# A nanobody against an ACT domain from Maricaulaceae

A glutamate stood out at this site, a charged residue on a helical face otherwise lined with leucines, a valine, a serine and an arginine. It belonged to the target, an ACT domain-containing protein from Maricaulaceae. The structures and all effects on binding described here are presumably reasonable guesses from computation, and none was measured.

Target sequence: MHNIRIQLAEREGALVRLLSNIERRGFIIESLDKTAAQDGVTDIAARITPRGERSLDVLTRQLSRLFDVMDVHTPMPAHMASHAMPPGEPSCRQPQ

Starting nanobody: EVQLVESGGGLVQAGGSLRLSCVASGITLSDIVLAWYRQPPGNERDWVATIFRGLIEYADSVKGRFTVSRDNAKNTLYLQMNSLEPEDTATYYCWDGRNDIWGQGTLVTVSS

The two are predicted to dock like this:
Amino acid sequence: MHNIRIQLAEREGALVRLLSNIERRGFIIESLDKTAAQDGVTDIAARITPRGERSLDVLTRQLSRLFDVMDVHTPMPAHMASHAMPPGEPSCRQPQ
Amino acid sequence: EVQLVESGGGLVQAGGSLRLSCVASGITLSDIVLAWYRQPPGNERDWVATIFRGLIEYADSVKGRFTVSRDNAKNTLYLQMNSLEPEDTATYYCWDGRNDIWGQGTLVTVSS
């Protein structure tokens, strides 16, 4: 089970296109929270589970290419956030 | 094989009401992304409403007039359309967002 956060442009039909893309790429959407739009941006928090062997990294790249999607990220799991120091290795997020 | 069949379209006067149905076979509707779209004559298909579990969204042009619902026992998606306006004239389509399957559409004509 994975948590993802998506910042979605406030366009009509943007949410249905996002949800459809997650499902069609082989992920079950276990829960979904939508925060009211602010400055034209809607914040979506989704908990998802892959059907079979699906890569979260591939999904997040694919979602990031959608016209309506402004940002996609996977926040640190809550149990790790309460015990972890800030990560010292930002380079693994930004390969050249 | 997944099939969606819309029904309930027809001719109605402005201010009137219609209820559209979308009966599904080959899938269970309860846990997938579902939507209504409409295509006005000579125009592109426009999003109308989405339902995913307890989350429901509407296009601004239909908020307060249209209501989407689902009957899991009948495997049917509904669109209740009230206070219809001539601008609501379109072919209405049911859409299964998981499989990218469309129904055949049902025509709604609103006369002034």
């Amino acid at each position: 089970m994975h948590n993802i956060r998506i910042q979605l442009a406030e366009r009509e039909g943007a949410l249905v296109r996002l949800l459809s893309n997650i499902e069609r790429r082989g992920f079950i959407i276990e829960s979904l929270d939508k925060t009211a739009a602010q400055d034209g941006v809607t914040d979506i928090a989704a908990r998802i589970t892959p059907r079979g062997e699906r890569s979260l990294d591939v999904l997040t790249r694919q979602l990031s290419r959608l016209f309506d999607v402004m940002d996609v990220h996977t926040p640190m799991p809550a149990h790790m956030a309460s015990h972890a120091m800030p990560p010292g290795e930002p380079s693994c997020r930004q390969p050249q | 094989e997944v099939q969606l069949v819309e029904s309930g379209g027809g001719l109605v006067q402005a201010g009137g009401s219609l209820r559209l149905s979308c009966v599904a076979s080959g899938i269970t509707l309860s846990d997938i992304v579902l939507a209504w779209y409409r295509q006005p004559p000579g125009n592109e298909r426009d999003w109308v409403a989405t339902i995913f579990r307890g989350l429901i969204e509407y296009a601004d042009s239909v908020k307060g007039r249209f209501t989407v619902s689902r009957d899991n026992a009948k495997n049917t998606l509904y669109l209740q359309m009230n206070s219809l306006e001539p601008e609501d004239t379109a072919t209405y389509y049911c859409w299964d967002g998981r499989n990218d399957i469309w129904g055949q559409g049902t025509l709604v004509t609103v006369s002034s």

That glutamate was the target's Glu23, sharing the helix with Leu15, Val16, Leu19, Ser20 and Arg24. The nanobody's CDR1 and CDR3 met this helix, CDR2 reached across to the strand carrying Ile29, Glu30, Leu32 and Lys34, and the framework touched the loop at Glu12. Numbering is sequential, with no antibody scheme applied. Each variant was made from the working design, the best so far, and compared with it.

## F52Y/A59R/W95T

The binder's Phe52, in CDR2, lay against the target's Leu19, Ile29 and Leu32, while Ala59 grazed Glu12 and Trp95, in CDR3, covered Val16 and Ser20. The combination was computed to be highly unfavorable, with no reliable pose. Threonine could hardly cover what tryptophan had, though the other replacements may have contributed.

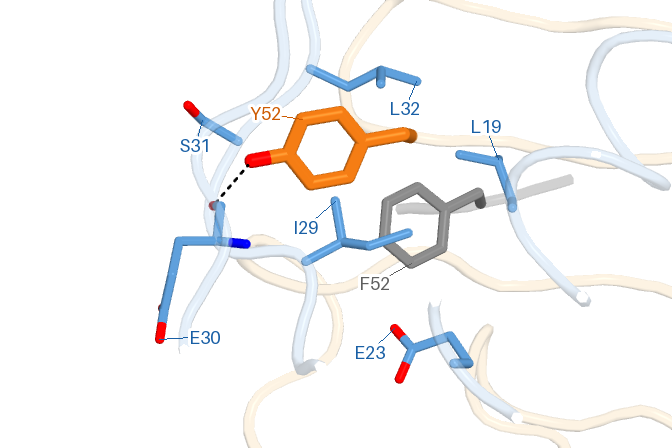
F52Y near the target's Leu19, Ile29 and Leu32, with the old side chain gray, the new one orange and target residues blue. Only one of the repeated predictions is pictured each time, with dashes for its possible hydrogen bonds; some don't hold up in repeat predictions, and the text doesn't count them.

## V33K/T50V/R98N

Val33, in CDR1, touched the target's Leu19 and Glu23, making a backbone hydrogen bond with the latter. Thr50 rested on Val16, and CDR3's Arg98 lay along Glu23, near the like-charged target Arg51. This variant was expected to be a much weaker binder and could not be placed confidently. Lysine may have been too long and polar for valine's niche.

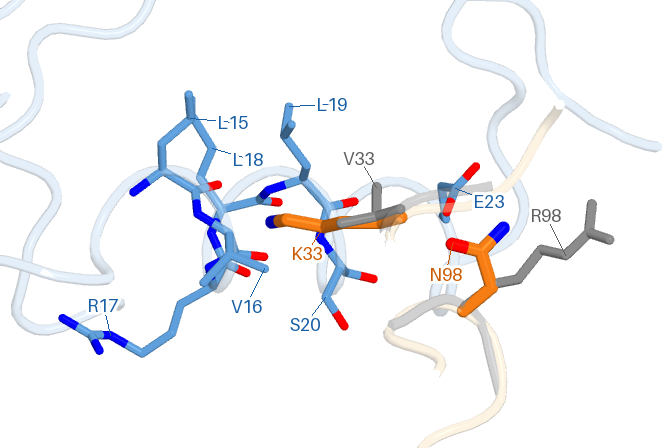
V33K and R98N laid onto the earlier pose, near the target's Leu19, Ser20 and Glu23.

## V33S/F52L/R53G

Val33 and Phe52 shared the target's Leu19, and Arg53 hydrogen-bonded to the backbone of its Ile29 and Glu30. Replacing all three was predicted to diminish binding sharply, leaving the pose uncertain. Glycine has no side chain to reach the strand, and serine offers little nonpolar surface, so either could have been costly.

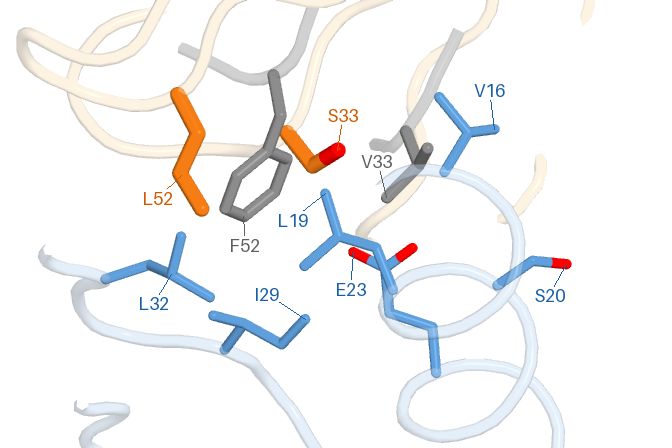
F52L and V33S near the target's Leu19, Glu23, Ile29 and Leu32.

## F52Y/E57D/A59H

All three sites were in CDR2: Phe52 on the hydrophobic patch, Ala59 just reaching the target's Glu12, and Glu57 touching Leu15 while forming a salt bridge with Lys34. The variant underperformed in silico. No dependable pose emerged, but the shorter aspartate may have struggled to reach the lysine.

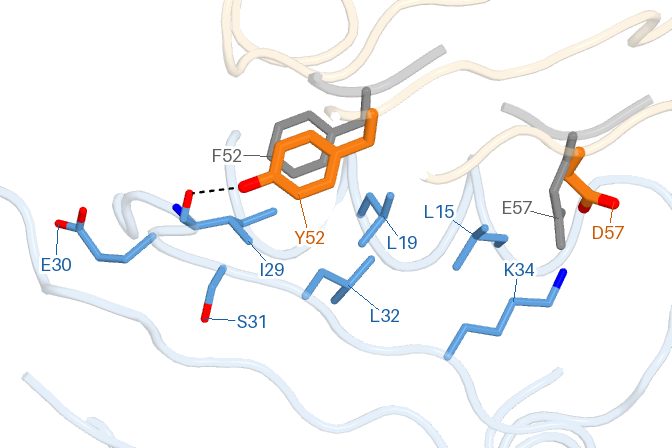
F52Y and E57D near the target's Leu15, Leu19, Leu32 and Lys34.

## D31T/L55Y/R98W

Asp31 of CDR1 brushed the target's Glu23, Arg98 pressed against it, and Leu55 of CDR2 contacted Leu15. By the score, the result was far inferior. Without a credible pose the cause stayed open, although tryptophan was possibly too bulky beside Glu23.

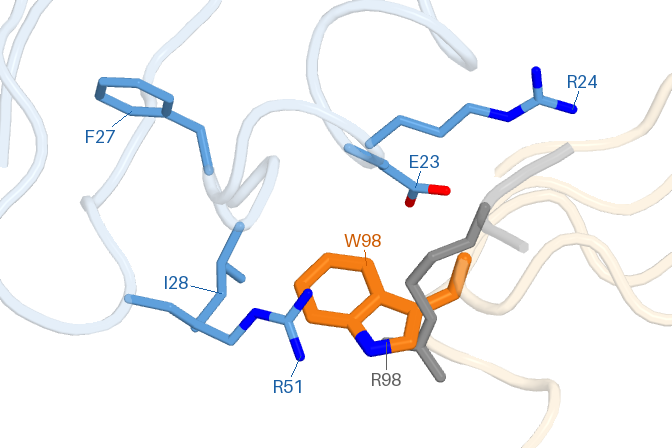
R98W near the target's Glu23, Arg24 and Arg51.

## E57D/R98V/D100E

Three charged binder residues were replaced: Glu57, paired with the target's Lys34; Arg98, on Glu23; and CDR3's Asp100, paired with Arg24. Binding was predicted to diminish.

Glu100 kept its salt bridge, Val98 still touched Glu23, and Leu55 gained the target's Leu32. However, Asp57 scarcely reached Leu15 or Lys34, and Gly97 lost its backbone hydrogen bond to Ser20. Those losses apparently outweighed any relief from removing the positive charge near Arg51.

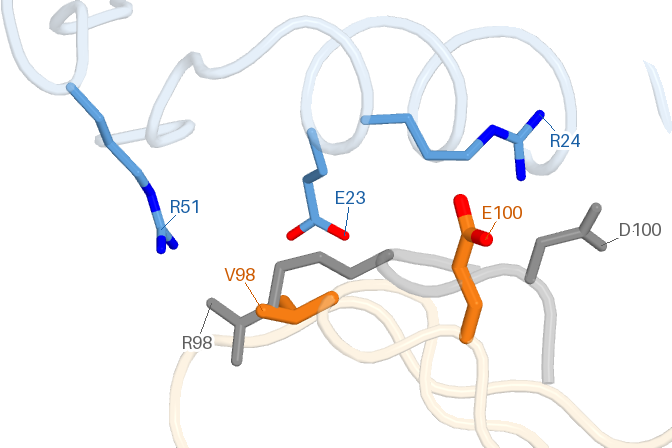
R98V and D100E near the target's Glu23, Arg24 and Arg51.

## F52M/A59T/G97S

Phe52 covered the target's Leu19, Ile29 and Leu32, Ala59 skimmed Glu12, and the backbone of CDR3's Gly97 bonded to Ser20. A much weaker binder was expected, and its placement was unresolved. So close to the helix, even serine may have been too large at position 97.

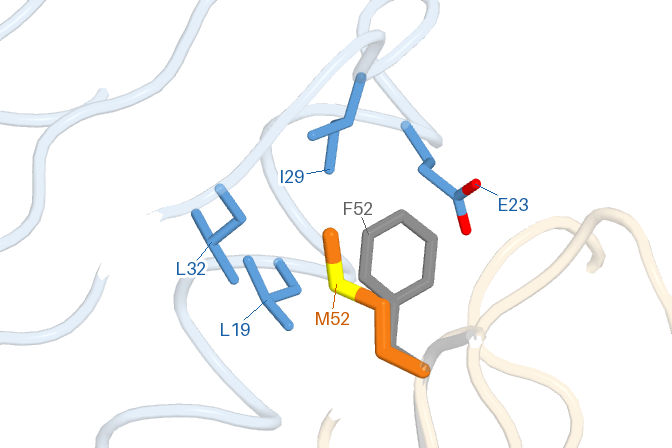
F52M laid onto the earlier pose, near the target's Leu19, Ile29 and Leu32.

## I32K/V33L/G97R

The binder's Ile32 was in marginal contact with the target's Glu23, while Val33 and Gly97 made backbone hydrogen bonds to Glu23 and Ser20, respectively. The variant underperformed badly in silico and found no convincing pose. Enlarging two residues that hugged the helix plausibly pushed the loops away.

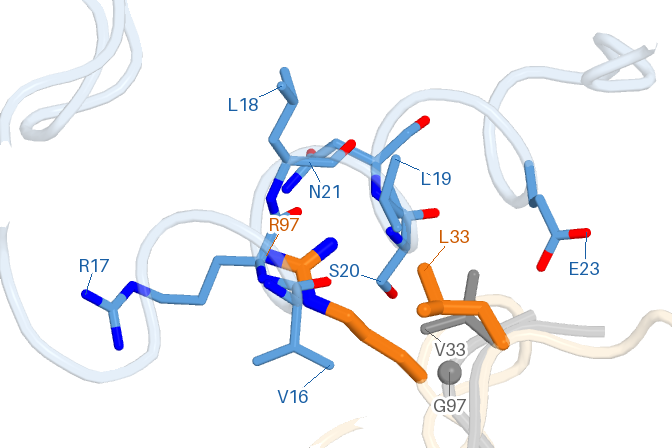
G97R and V33L laid onto the earlier pose, near the target's Leu19, Ser20 and Glu23.

## F52L/L55F/R98L

Here Phe52 and Leu55 traded side chains. The first had touched the target's Leu19, Ile29 and Leu32, the second Leu15, and Arg98 had lain on Glu23 near Arg51. Together the replacements were predicted to boost binding greatly, and this became the working design.

Leu52 retained Leu19 and Ile29, while Phe55 spanned the target's Leu15, Leu32 and Lys34. Leu98 rested on Glu23 and made a backbone hydrogen bond to it, with no charge to repel Arg51. The binder's Arg53 also gained packing and a salt bridge with Glu30. The ring probably covered the nonpolar patch better from position 55, but no single replacement could be credited. F52L had, after all, fared poorly alongside V33S/R53G.

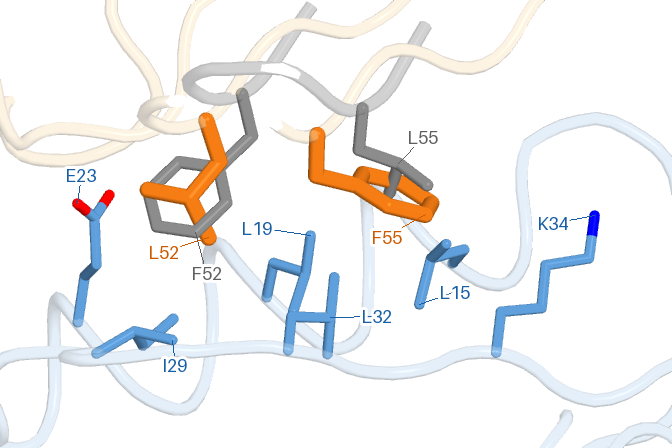
F52L and L55F near the target's Leu15, Leu19, Ile29, Leu32 and Lys34.

## A35Y/L52N/L98S

Ala35 of CDR1 only grazed the target's Val16, whereas Leu52 sat on Leu19 and Ile29, and Leu98 on Glu23. These changes were computed to be very unfavorable, with no trustworthy pose. Asparagine would suit the hydrophobic patch poorly, and tyrosine may have crowded Val16.

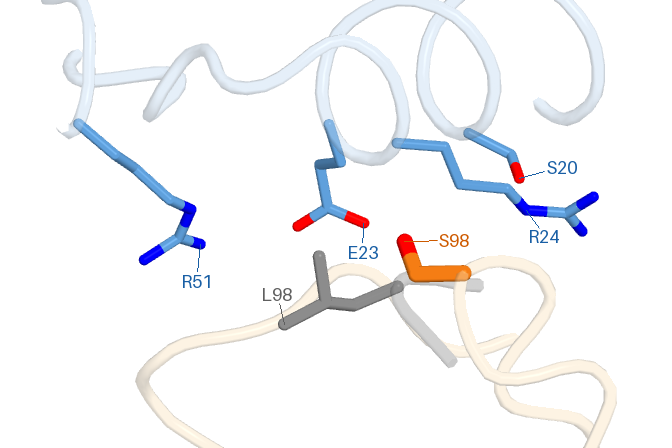
L98S laid onto the earlier pose, near the target's Glu23, Arg24 and Arg51.

## D31G/R53F/D100N

Asp31 had little contact beyond a brush with the target's Glu23, but Arg53 held Glu30 and the Ile29 backbone, and Asp100 paired with Arg24. The variant was far inferior by the score. Its pose was uncertain, though removing the charges behind two salt bridges offered a likely explanation.

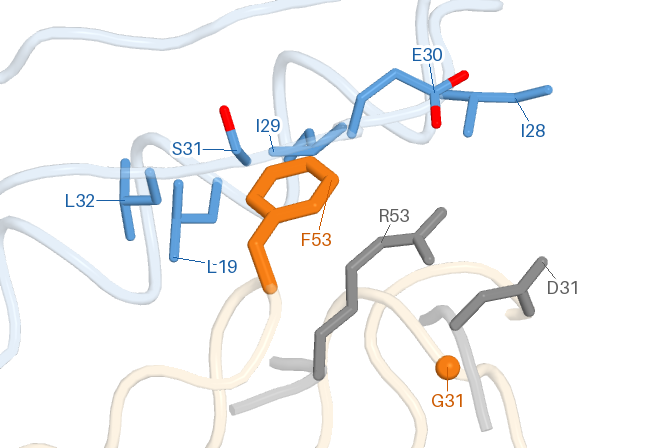
R53F and D31G laid onto the earlier pose, near the target's Ile28, Ile29 and Glu30.

## V33H/T50I/G97Y

Val33 met the target's Leu19 and Glu23, Thr50 met Val16, and Gly97 now made backbone hydrogen bonds with both Ser20 and Arg24. Predicted binding diminished steeply, and no pose was well supported. As with earlier replacements at 33 and 97, the close fit against the helix may have been disturbed.

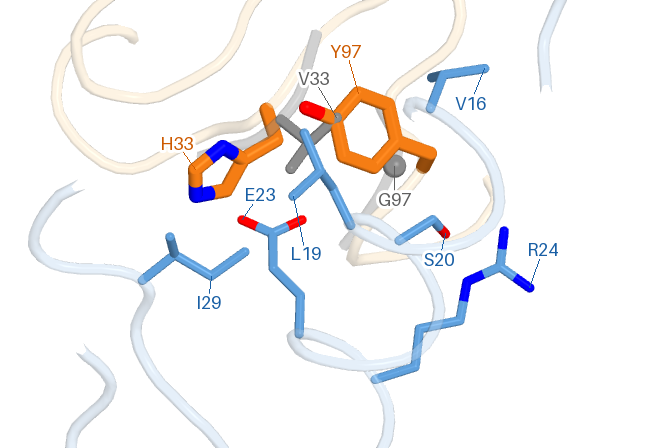
V33H and G97Y laid onto the earlier pose, near the target's Leu19, Ser20, Glu23 and Arg24.

## L52F/F55L/L98F

This variant restored the original CDR2 and put a ring at 98. Leu52 had touched the target's Leu19 and Ile29; Phe55 its Leu15, Leu32 and Lys34; and Leu98 its Glu23. It underperformed by a wide margin in silico.

Phe52 added no contacts, Leu55 reached only Leu15, and Phe98 touched Glu23 without the hydrogen bond. Asp60 gained packing on Glu12, but the Arg53–Glu30 salt bridge and Gly97–Ser20 bond disappeared, suggesting that both loops sat less well.

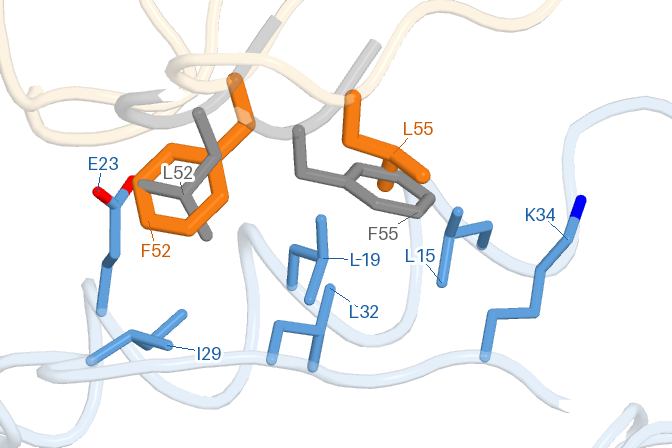
L52F and F55L near the target's Leu15, Leu19, Ile29 and Leu32.

## L34V/G54T/L98A

Neither the binder's Leu34, in CDR1, nor Gly54, in CDR2, touched the target consistently. Leu98 lay on Glu23 and hydrogen-bonded to it through the backbone. The variant was expected to be a stronger binder and took over as the working design.

Val34 and Thr54 also made no steady contact. Ala98 still touched Glu23, without the hydrogen bond, and Val33 gained the target's Ser20. Perhaps the loops settled closer to the helix, but the contacts did not clearly explain the gain.

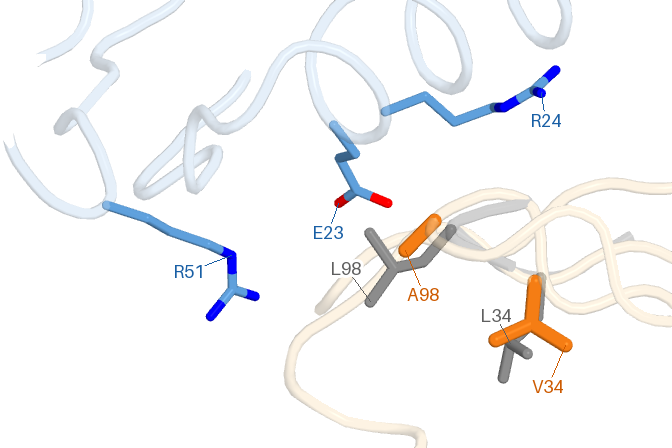
L98A and L34V, with the target's Glu23, Arg24 and Arg51.

## F55L/I56L/A98R

Phe55 spanned the target's Leu15, Leu32 and Lys34, its neighbor Ile56 had no lasting contact, and Ala98 touched Glu23. The set was computed to be strongly unfavorable. Leu55 held only Leu32, and Arg98, though on Glu23, brought positive charge back near the target's Arg51. Reduced coverage and repulsion probably both mattered.

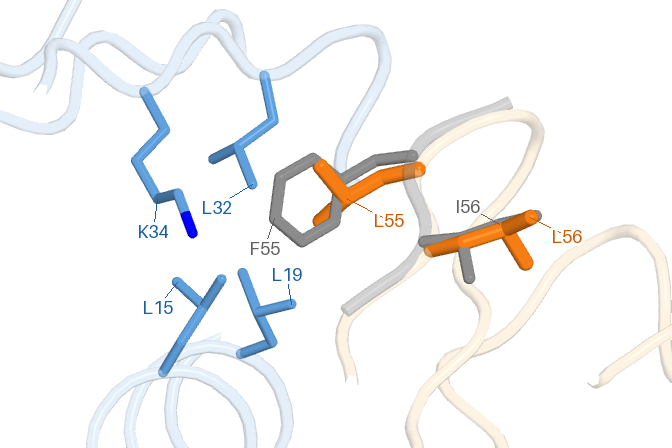
F55L and I56L near the target's Leu15, Leu32 and Lys34.

## L52F/F55L/A98R

Three starting residues returned, replacing Leu52 and Phe55 on the target's hydrophobic patch and Ala98 on its Glu23. The outcome was far inferior by the score.

Phe52 touched the target's Leu19, Ile29 and Leu32, and Leu55 only Leu15. Arg98 formed a salt bridge with Glu23 but remained near Arg51, while Val33 lost Ser20 and Arg53 lost its packing and salt bridge with Glu30. The new ion pair evidently could not compensate.

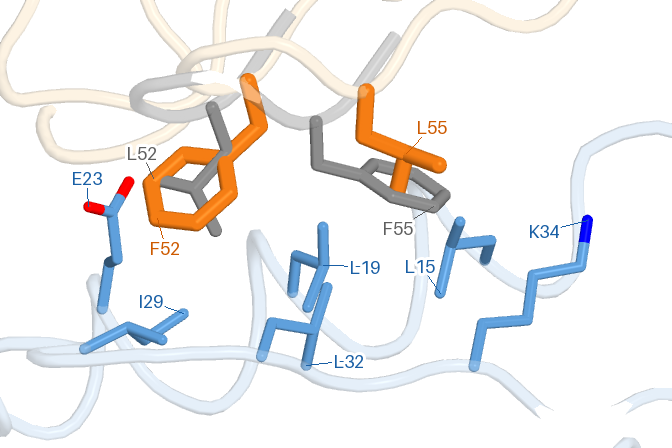
L52F and F55L near the target's Leu15, Leu19, Leu32 and Lys34.

## L52F/I56L/A98R

With Phe55 left in place, the replacements fell on Leu52, against the target's Leu19 and Ile29; Ile56, without steady contacts; and Ala98, against Glu23. A far weaker binder was expected.

Phe52 reached nothing new, Leu56 stayed clear of the target, and Arg98 again approached Arg51. The Val33–Ser20 contact and Arg53–Glu30 salt bridge were lost. Phe55 alone thus seemed insufficient, with the ring at 52 and the arginine at 98 both suspect.

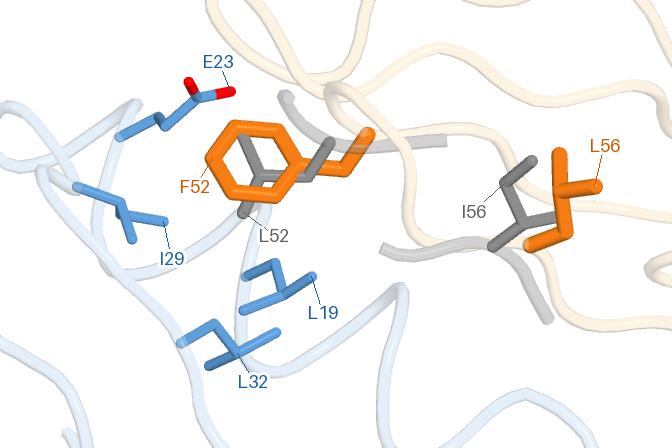
L52F and I56L near the target's Leu19, Ile29 and Leu32.

## What the target wanted

The best design carried L34V/F52L/G54T/L55F/R98A. It greatly outperformed the start in silico, with a confidently predicted interface.

Final nanobody: EVQLVESGGGLVQAGGSLRLSCVASGITLSDIVVAWYRQPPGNERDWVATILRTFIEYADSVKGRFTVSRDNAKNTLYLQMNSLEPEDTATYYCWDGANDIWGQGTLVTVSS

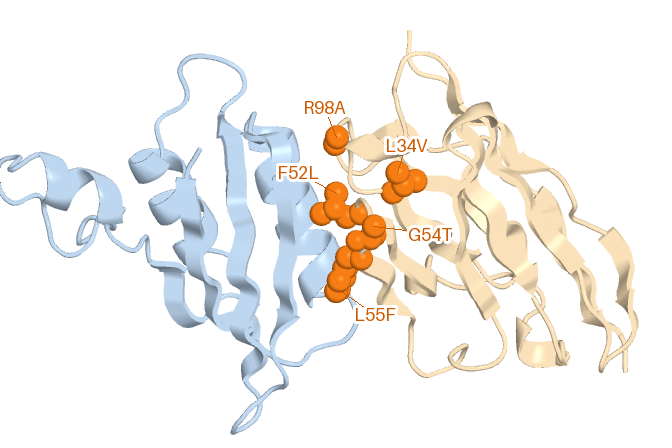
The final complex, with the target pale blue, the binder pale orange and side chains differing from the start as orange spheres.

The predictions favored nonpolar coverage from helix to strand: the binder's Leu52 on the target's Leu19 and Ile29, and an aromatic Phe55 across its Leu15, Leu32 and Lys34. Along the helix, they favored keeping Trp47, Thr50 and Trp95 on Val16, with compact Val33 and Gly97 close enough for backbone hydrogen bonds to Glu23 and Ser20.

Around that core, the favored charges were the binder's Arg53 for Glu30, a full-length Glu57 for Lys34, and an acid at 100 for Arg24. At position 98, alanine or leucine appeared to suit best, since the target's Glu23 had Arg51 nearby.

The predictions argued against arginine or an aromatic ring at 98, moving the CDR2 ring back to 52, enlarging 33 or 97, and shortening or neutralizing the salt-bridging residues. Because every variant combined several replacements, these preferences remained inferences about positions tested together.